A binder for this GNAT family acetyltransferase from Bacteroidota has to satisfy two kinds of chemistry at once. The site exposes hydrophobic side chains, which favor close packing away from water, among acidic and basic ones, which are costly to bury without a polar partner.

Target sequence: MDIEQINEEKKGLFKAVEDGKVAGEMTYVWAGPDKLIIDHTEVSPDFSGKGVGKKLVLEAVQYARAKRVKILPLCPFAKSVFDKNPDLQDVLF

Starting nanobody: QVKLQESGGGLVQPGGSLRLSCASSVPLSSFKLLGWYRQAPGKQRELVAGILSDGRLRYADSVKGRFTISRDDAKNTVFLQMNSLTTEDTAVYYCNAVVLVNKRAVAYWGQGTQVTVSS

In silico complex, binder last:
């Protein structure tokens, strides 16, 4: 499964792709240059139960670490991943 | 449509204090995040302080202990108390609020208020 990122000036997304199919997508908005707000996560029903949503959040965490920015997970799914994984708190806003 | 209006900026000597206000056209309970940002000449806009919807507070390391963010829900107003000011605090200060609209984050910004710390 490959995760692609499209980052624009004010917003962006991470897209999970497997076998040419979109498995899931996670959108975000920038609130200033140092805060990335995850607002929506969506997983294709055909890929349910395969951890696609968690993989999307973990990719955003890797991005945030590399860029030295913080994540505010307003999306309930993304928030739950942070709540359940204390080792991600270094990038939690 | 959300409108944010800052006030309280001005000229102050080093070591002095200012209190900024940000009036909102809608109840503060509508927002997922309320905050203050600043932009000094030639620099990117940076977080100063924030209030999350669950009440948690966030401060930039450079202002921690000197600045206090607060809110008055009855007045639809967010405040920034700034104490022990230095010339490095000189910037335009912007009020910021984030709301979810149809499960998408929308950020609103005020027009800014100038704070100048100078002898």
């Amino acid at each position: 499964m490959d995760i692609e990122q499209i980052n624009e000036e004010k917003k962006g997304l991470f897209k999970a792709v497997e076998d040419g199919k979109v498995a899931g997508e996670m959108t975000y908005v920038w609130a200033g240059p140092d805060k990335l707000i995850i607002d929506h996560t969506e997983v294709s029903p055909d890929f349910s139960g395969k951890g696609v949503g968690k993989k999307l959040v973990l990719e955003a965490v890797q991005y945030a670490r590399a860029k030295r920015v913080k994540i505010l997970p307003l999306c309930p799914f993304a928030k739950s991943v942070f709540d359940k994984n204390p080792d991600l708190q270094d990038v939690l806003f | 449509q959300v409108k944010l209006q800052e006030s309280g900026g001005g000229l102050v000597q080093p070591g002095g204090s200012l209190r900024l206000s940000c009036a909102s056209s809608v109840p503060l309970s509508s927002f997922k995040l309320l905050g203050w940002y600043r932009q000094a000449p030639g620099k990117q806009r940076e977080l100063v302080a924030g209030i999350l919807s669950d009440g948690r507070l966030r401060y930039a390391d450079s202002v921690k202990g000197r600045f206090t963010i607060s809110r008055d829900d009855a007045k639809n107003t967010v405040f920034l108390q700034m104490n022990s000011l230095t010339t490095e605090d000189t910037a335009v200060y912007y009020c910021n609020a984030v709301v979810l609209v149809n499960k998408r984050a929308v950020a609103y910004w005020g027009q800014g208020t100038q704070v100048t710390v100078s002898s």

Both chains are numbered sequentially, without an antibody numbering scheme, and all mutations are in the nanobody. Every structure and every change in binding described here comes from computation, not experiment.

At the start, the nanobody's Leu33, Leu47, Leu52 and Arg58 gather around the target's Phe93. Its third binding loop, CDR3, meets the target's Val29, Ile37, Asp39, His40 and Leu74, while framework residues reach the target's Ala31, Pro33 and Lys35. This is the first working design, the best so far, on which mutations are made and against which they are judged.

## Round 1: L52E and L100T

Leu52 in CDR2 rests against the target's Leu72 and Phe93, and Leu100 in CDR3 against its Leu74. Together, L52E and L100T are predicted to weaken binding greatly. No reliable complex emerges, so new contacts cannot be assigned. Both mutations put polar groups where leucines met hydrophobic surface, and either could be responsible.

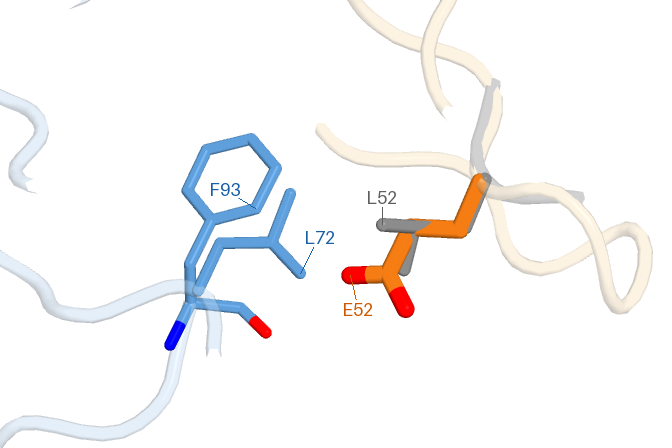
L52E overlaid on the earlier pose near the target's Leu72 and Phe93, with the old side chain gray, the new one orange and target residues blue. Dashes in these pictures mark polar contacts in a single prediction; the description keeps to bonds found in a majority of the models.

## Round 2: V98T

Val98 in CDR3 packs against the target's Ile37, and V98T replaces one of its methyl groups with a hydroxyl. Predicted affinity increases, and this becomes the working design.

Thr98 only grazes the target's Leu74, but the whole nanobody shifts. Its framework Leu47 gains packing and a backbone-to-backbone hydrogen bond with the target's Ala31, while its Tyr37 loses hydrogen bonds to Ala31 and Lys35. The benefit may come from this reseating, since the threonine's own contacts do not explain it.

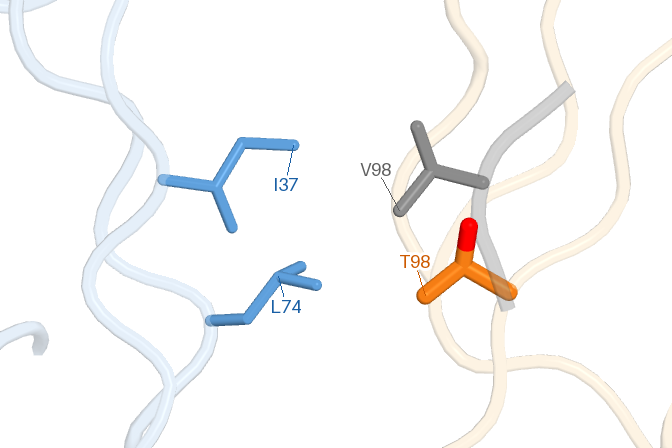
V98T with the target's Ile37 and Leu74.

## Round 3: L52D and R58F

In CDR2, Leu52 now contacts the target's Leu72, while Arg58 lies against the target's Phe93 and hydrogen-bonds to its backbone. L52D with R58F is predicted to strengthen binding greatly, and both are carried forward.

Asp52 forms a salt bridge with the target's Lys79, and Phe58 covers both Leu72 and Phe93. The ring plausibly takes over the hydrophobic role, freeing position 52 to pair with a charge, though their shares cannot be separated. An acid at 52 is therefore tolerable here, unlike in round 1, where its length, its partner mutation and the surrounding design all differed.

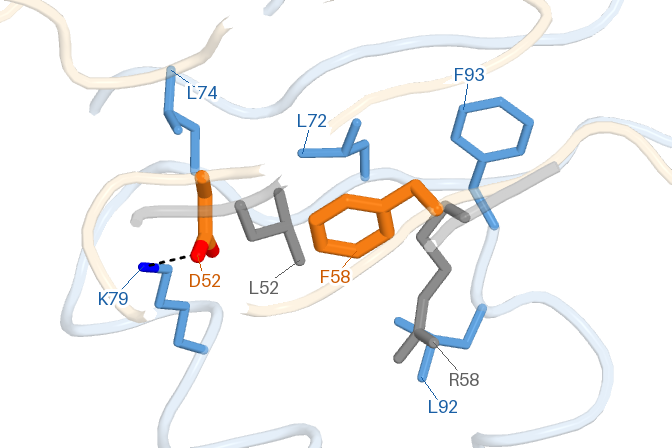
R58F and L52D with the target's Leu72, Lys79 and Phe93.

## Round 4: L33E and A105M

Leu33 in CDR1 sits on the target's Leu72 and Leu74. Ala105 in CDR3 touches the target's Val29 and Asp39, and its backbone hydrogen-bonds to Asp39. With L33E and A105M, predicted affinity decreases sharply and the nanobody has no dependable placement. A carboxylate against two leucines is probably costly, and methionine may be too large for the alanine's space.

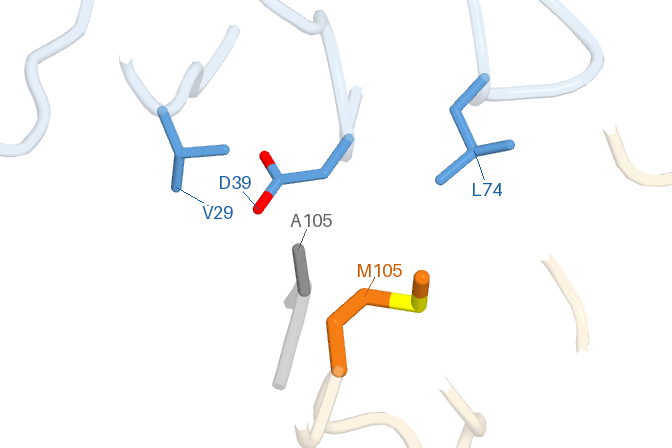
A105M overlaid on the earlier pose near the target's Val29, Asp39 and Leu74.

## Round 5: L33G and R56K

L33G removes the side chain that covers the target's Leu72 and Leu74. R56K changes a CDR2 arginine that forms a salt bridge with the target's Asp83 and lies along Lys79 despite their like charges. The pair is predicted to be strongly deleterious.

The nanobody docks differently, with Gly33 making no lasting contact and Lys56 just brushing the target's Phe93. Keeping a positive charge at 56 does not preserve the arrangement, at least when the leucine is also gone.

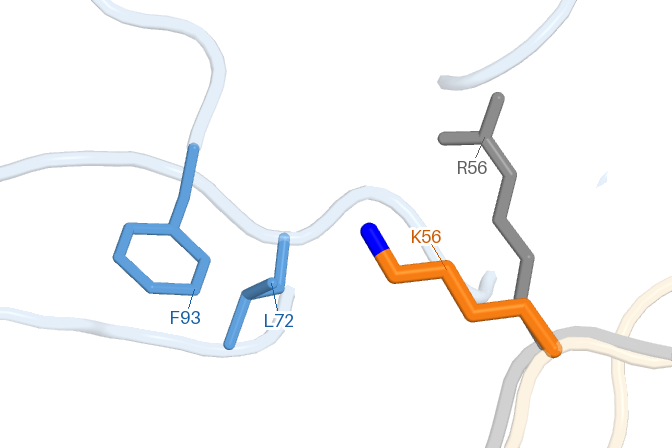
R56K with the target's Leu72 and Phe93, the old binder overlaid on the new pose.

## Round 6: L33Y and D54T

L33Y puts an aromatic ring in place of the leucine on the target's Leu72 and Leu74. D54T alters a second CDR2 aspartate paired with the target's Lys79. This variant is predicted to bind much more weakly, and its position is unresolved. Tyrosine may crowd the patch, threonine cannot make the salt bridge, and either might suffice.

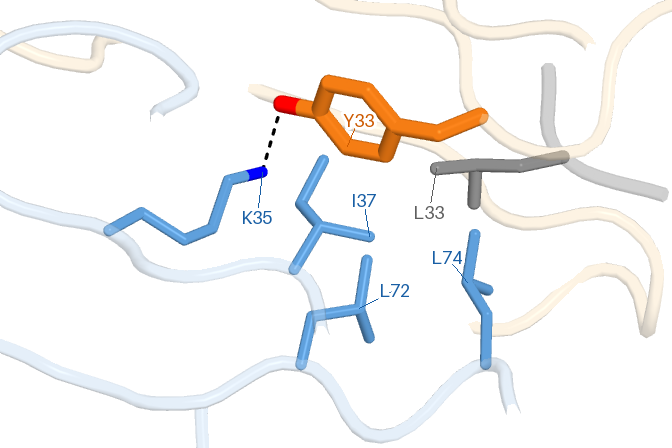
L33Y with the target's Ile37, Leu72 and Leu74.

## Round 7: D52A and R56Q

The nanobody's Asp52 and Arg56 pair with Lys79 and Asp83, respectively, on a target helix. D52A and R56Q make both neutral, which is expected to hurt binding badly. No trustworthy pose is found. The net charge is unchanged, suggesting that the placement of individual charges matters more than their sum.

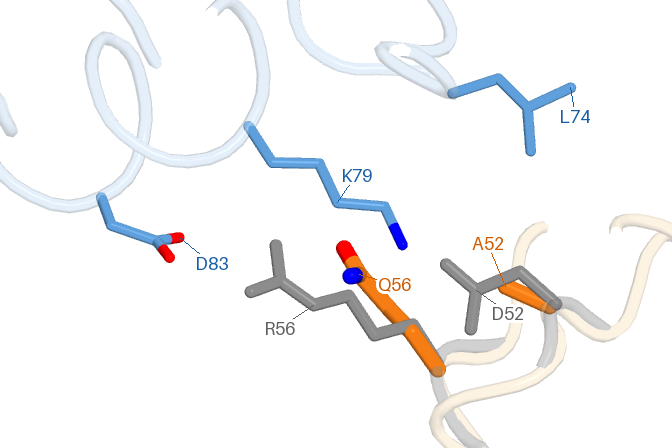
R56Q and D52A overlaid on the earlier pose near the target's Lys79 and Asp83.

## Round 8: R56E

R56E alone reverses the charge of a residue that is close to both the target's Lys79 and its Asp83. Predicted affinity falls steeply, with no convincing complex. Glutamate could in principle pair with Lys79, but it would face Asp83 and add a third acid beside the nanobody's Asp52 and Asp54. The pairing with Asp83 appears to be the more valuable role.

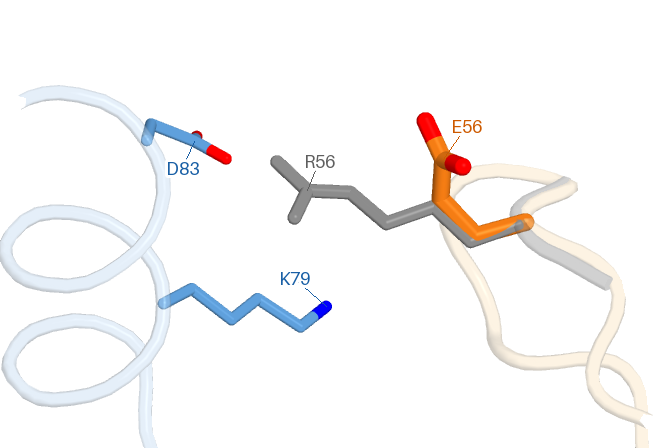
R56E overlaid on the earlier pose near the target's Lys79 and Asp83.

## Round 9: R56Y and F58L

R56Y replaces the partner of the target's Asp83, and F58L replaces the ring on its Leu72 and Phe93. The combination is predicted to weaken binding severely, leaving the docking uncertain. Tyrosine lacks the charge for a salt bridge and leucine offers less surface than phenylalanine, so both are plausible causes.

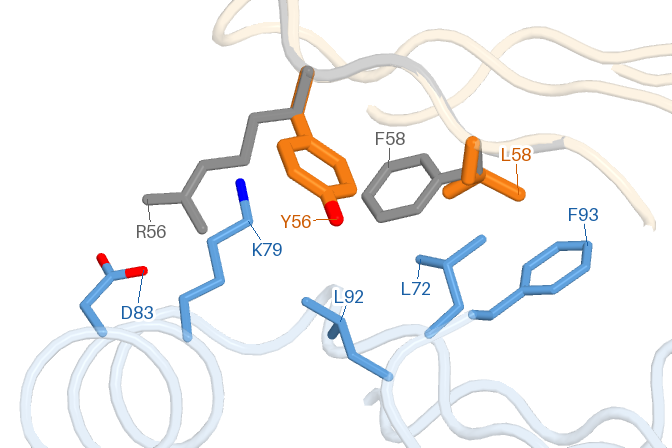
R56Y and F58L overlaid on the earlier pose near the target's Leu72, Lys79, Asp83 and Phe93.

## Round 10: F58I and R104T

Phe58 covers the target's Leu72 and Phe93. Arg104 in CDR3 packs and hydrogen-bonds with the target's Thr27 and forms a salt bridge with Asp39. F58I with R104T is predicted to be highly deleterious, and no credible pose results. Threonine has neither arginine's reach nor its charge, and branched isoleucine may fit less well than a flat ring.

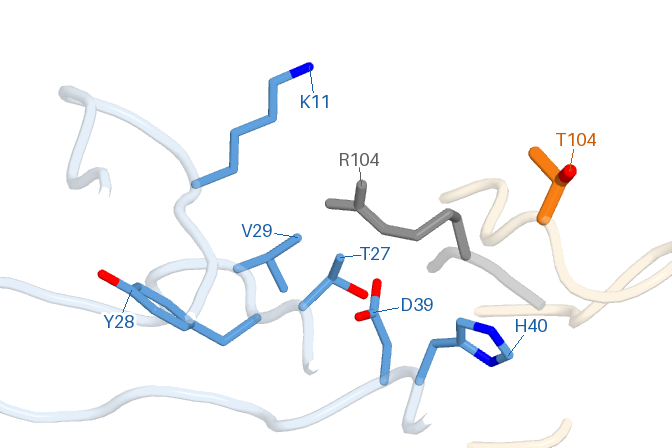
R104T overlaid on the earlier pose near the target's Thr27, Tyr28 and Asp39.

## Round 11: L100G

Leu100 makes only glancing contact with the target's Asp39 and Leu74 in the working design. L100G, which removes its side chain, is expected to hurt binding greatly and gives no well-defined complex. Such light contacts hardly explain the loss. The leucine may help to shape CDR3, and glycine could make the loop too flexible.

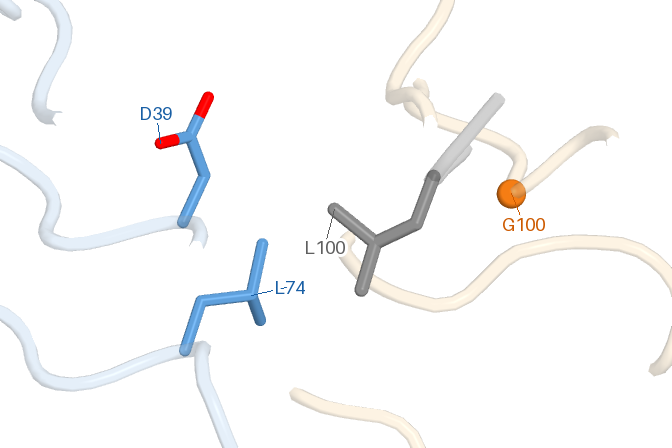
L100G overlaid on the earlier pose near the target's Asp39 and Leu74.

## Round 12: F58Y and A105T

F58Y adds a hydroxyl to the ring on the target's Leu72 and Phe93, while A105T enlarges the alanine beside its Val29 and Asp39. Predicted affinity decreases substantially.

Tyr58 keeps both packing partners. Thr105 still touches and hydrogen-bonds to Asp39, but the bond from its backbone and the contact with Val29 are gone. That points tentatively to position 105, although the cost of burying the tyrosine hydroxyl cannot be excluded.

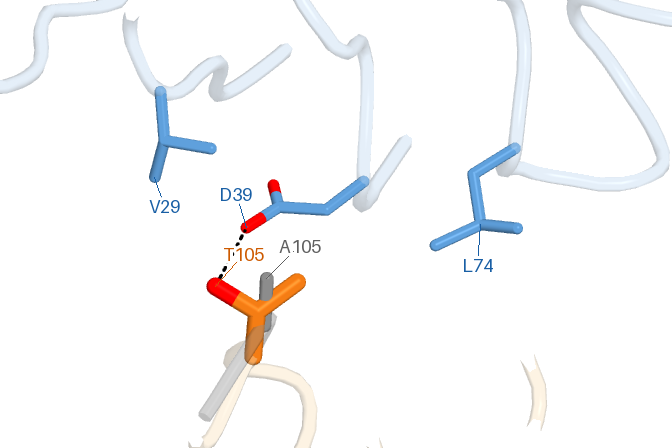
A105T with the target's Val29, Asp39 and Leu74.

## Round 13: V101K and A107F

Neither Val101 nor Ala107 in CDR3 has a persistent contact with the target. With V101K and A107F, the nanobody is predicted to bind more tightly, and both mutations join the working design.

Lys101 still makes no steady contact, but Phe107 reaches the target's Val29. Elsewhere in the loop, Leu100 settles against the target's Asp39, Lys103 forms a salt bridge with Glu42, and Arg104 hydrogen-bonds to the backbone of Tyr28. Arg56 loses its packing on the target's Lys79. The new ring may help to seat CDR3, though an indirect contribution from Lys101 is also possible.

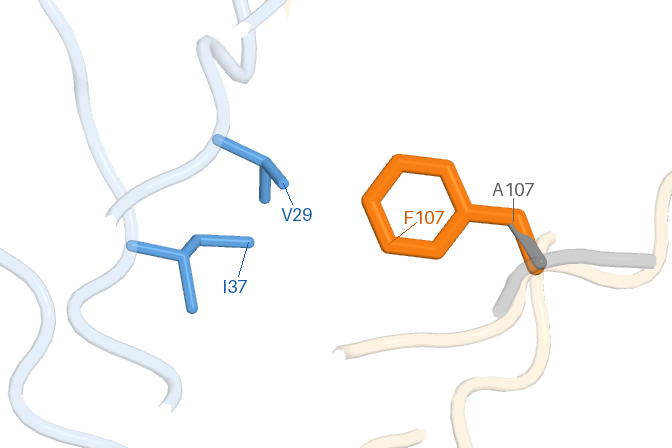
A107F with the target's Val29 and Ile37.

## Round 14: L100R and A105T

Leu100 now packs against the target's Asp39 and Leu74, and Ala105 holds Asp39 through packing and a backbone hydrogen bond. L100R with A105T is predicted to weaken binding markedly.

The nanobody adopts a different pose, in which Arg100 meets the target's Leu92 and the backbone of Thr105 bonds to Lys79. These distant partners suggest that the enlarged residues no longer fit around Asp39, even though arginine complements its charge.

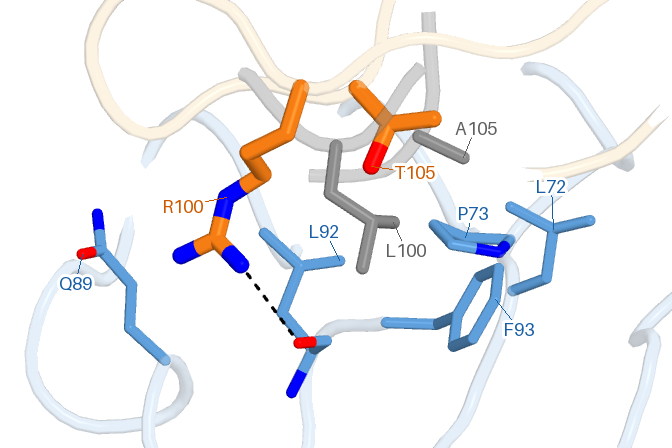
A105T and L100R with the target's Leu72, Leu92 and Phe93, the old binder overlaid on the new pose.

## Round 15: A105N

A105N alone changes the small residue whose backbone bonds to the target's Asp39. The variant is predicted to bind far more weakly.

Asn105 hydrogen-bonds to the backbone of Asp39, but the pose shifts. The nanobody's Leu100 comes away from Asp39 and Leu74, and its Lys103 loses the salt bridge with Glu42. Alongside the methionine and threonine variants, this suggests that position 105 has little room for anything larger than alanine.

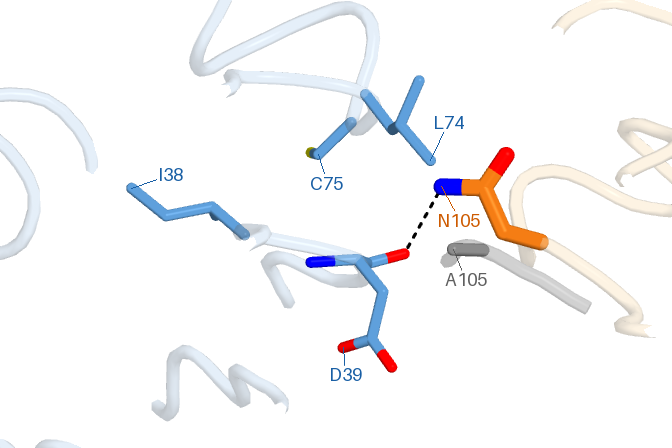
A105N with the target's Ile38, Asp39 and Leu74, the old binder overlaid on the new pose.

## Round 16: L33A and R56T

L33A shortens the leucine on the target's Leu72 and Leu74, and R56T replaces the arginine paired with its Asp83. Together they are predicted to be very deleterious.

In the resulting, different pose, Ala33 scarcely reaches the two leucines and Thr56 only skims the target's Ala31. Hydrophobic cover and a salt bridge disappear together, and both losses probably contribute.

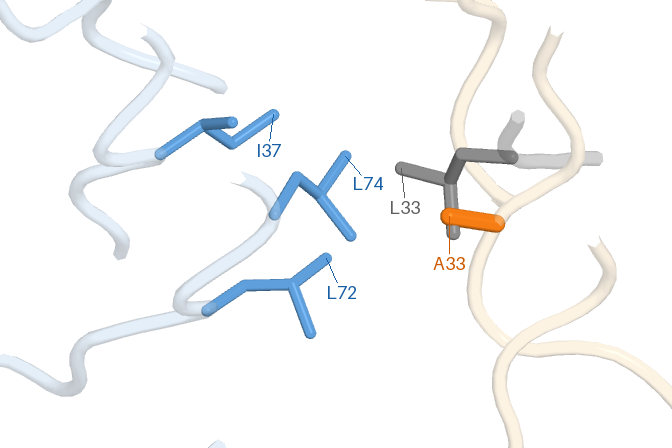
L33A with the target's Ile37, Leu72 and Leu74.

## Round 17: D52W and L100V

Asp52 pairs with the target's Lys79, while Leu100 contacts its Asp39 and Leu74. With D52W and L100V, predicted affinity drops a long way.

Trp52 spreads over the target's Leu72, Leu74 and Lys79, and Val100 moves to its Pro76. The nanobody's Leu33 loses Leu72, and its Glu46 loses a salt bridge with Lys35. The tryptophan's broad packing seems not to repay the lost charge pairs and displaced neighbors, though the valine may share the blame.

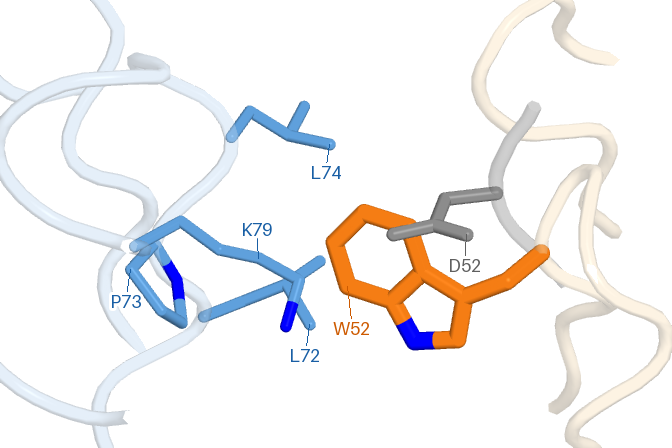
D52W with the target's Leu72, Leu74 and Lys79.

## What this target wants

The best design overall is the one from round 13, carrying L52D, R58F, V98T, V101K and A107F. It is predicted to bind much more tightly than the starting nanobody, with a confidently modelled interface.

Final nanobody: QVKLQESGGGLVQPGGSLRLSCASSVPLSSFKLLGWYRQAPGKQRELVAGIDSDGRLFYADSVKGRFTISRDDAKNTVFLQMNSLTTEDTAVYYCNATVLKNKRAVFYWGQGTQVTVSS

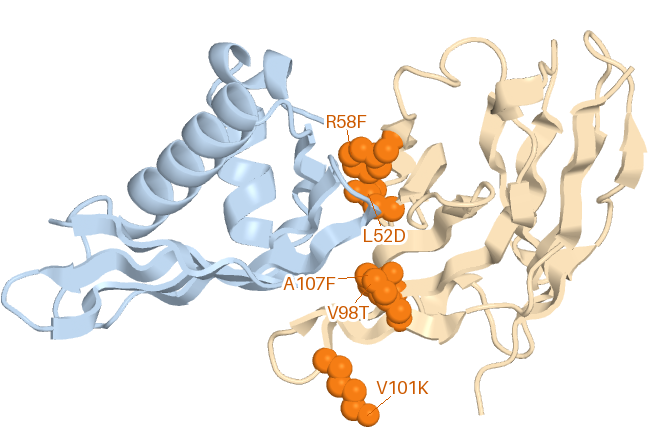
The whole final complex, with the target pale blue, the binder pale orange and the side chains that differ from the start as orange spheres.

The predictions favor hydrophobic cover over the target's Leu72, Leu74 and Phe93, supplied by the nanobody's Leu33, Phe58 and Leu100, with Leu47 bridging Phe93 and Ala31. Beside this patch they favor matched charges: aspartates at 52 and 54 for the target's Lys79, and arginine at 56 for its Asp83.

Along the target's strands, they favor the nanobody's Lys103 facing Glu42, Arg104 facing Asp39, a small Ala105 whose backbone can reach Asp39, and Phe107 over Val29. Threonine is preferred to valine at 98, apparently for its effect on the pose.

The clearest things to avoid, each tested alone, are reversing the charge at 56, stripping the side chain from 100 and enlarging 105 to asparagine. Replacing Leu33, Asp52, Asp54, Phe58 or Arg104 also lowers predicted affinity in every variant tried, but always alongside a second mutation, so those preferences are less certain.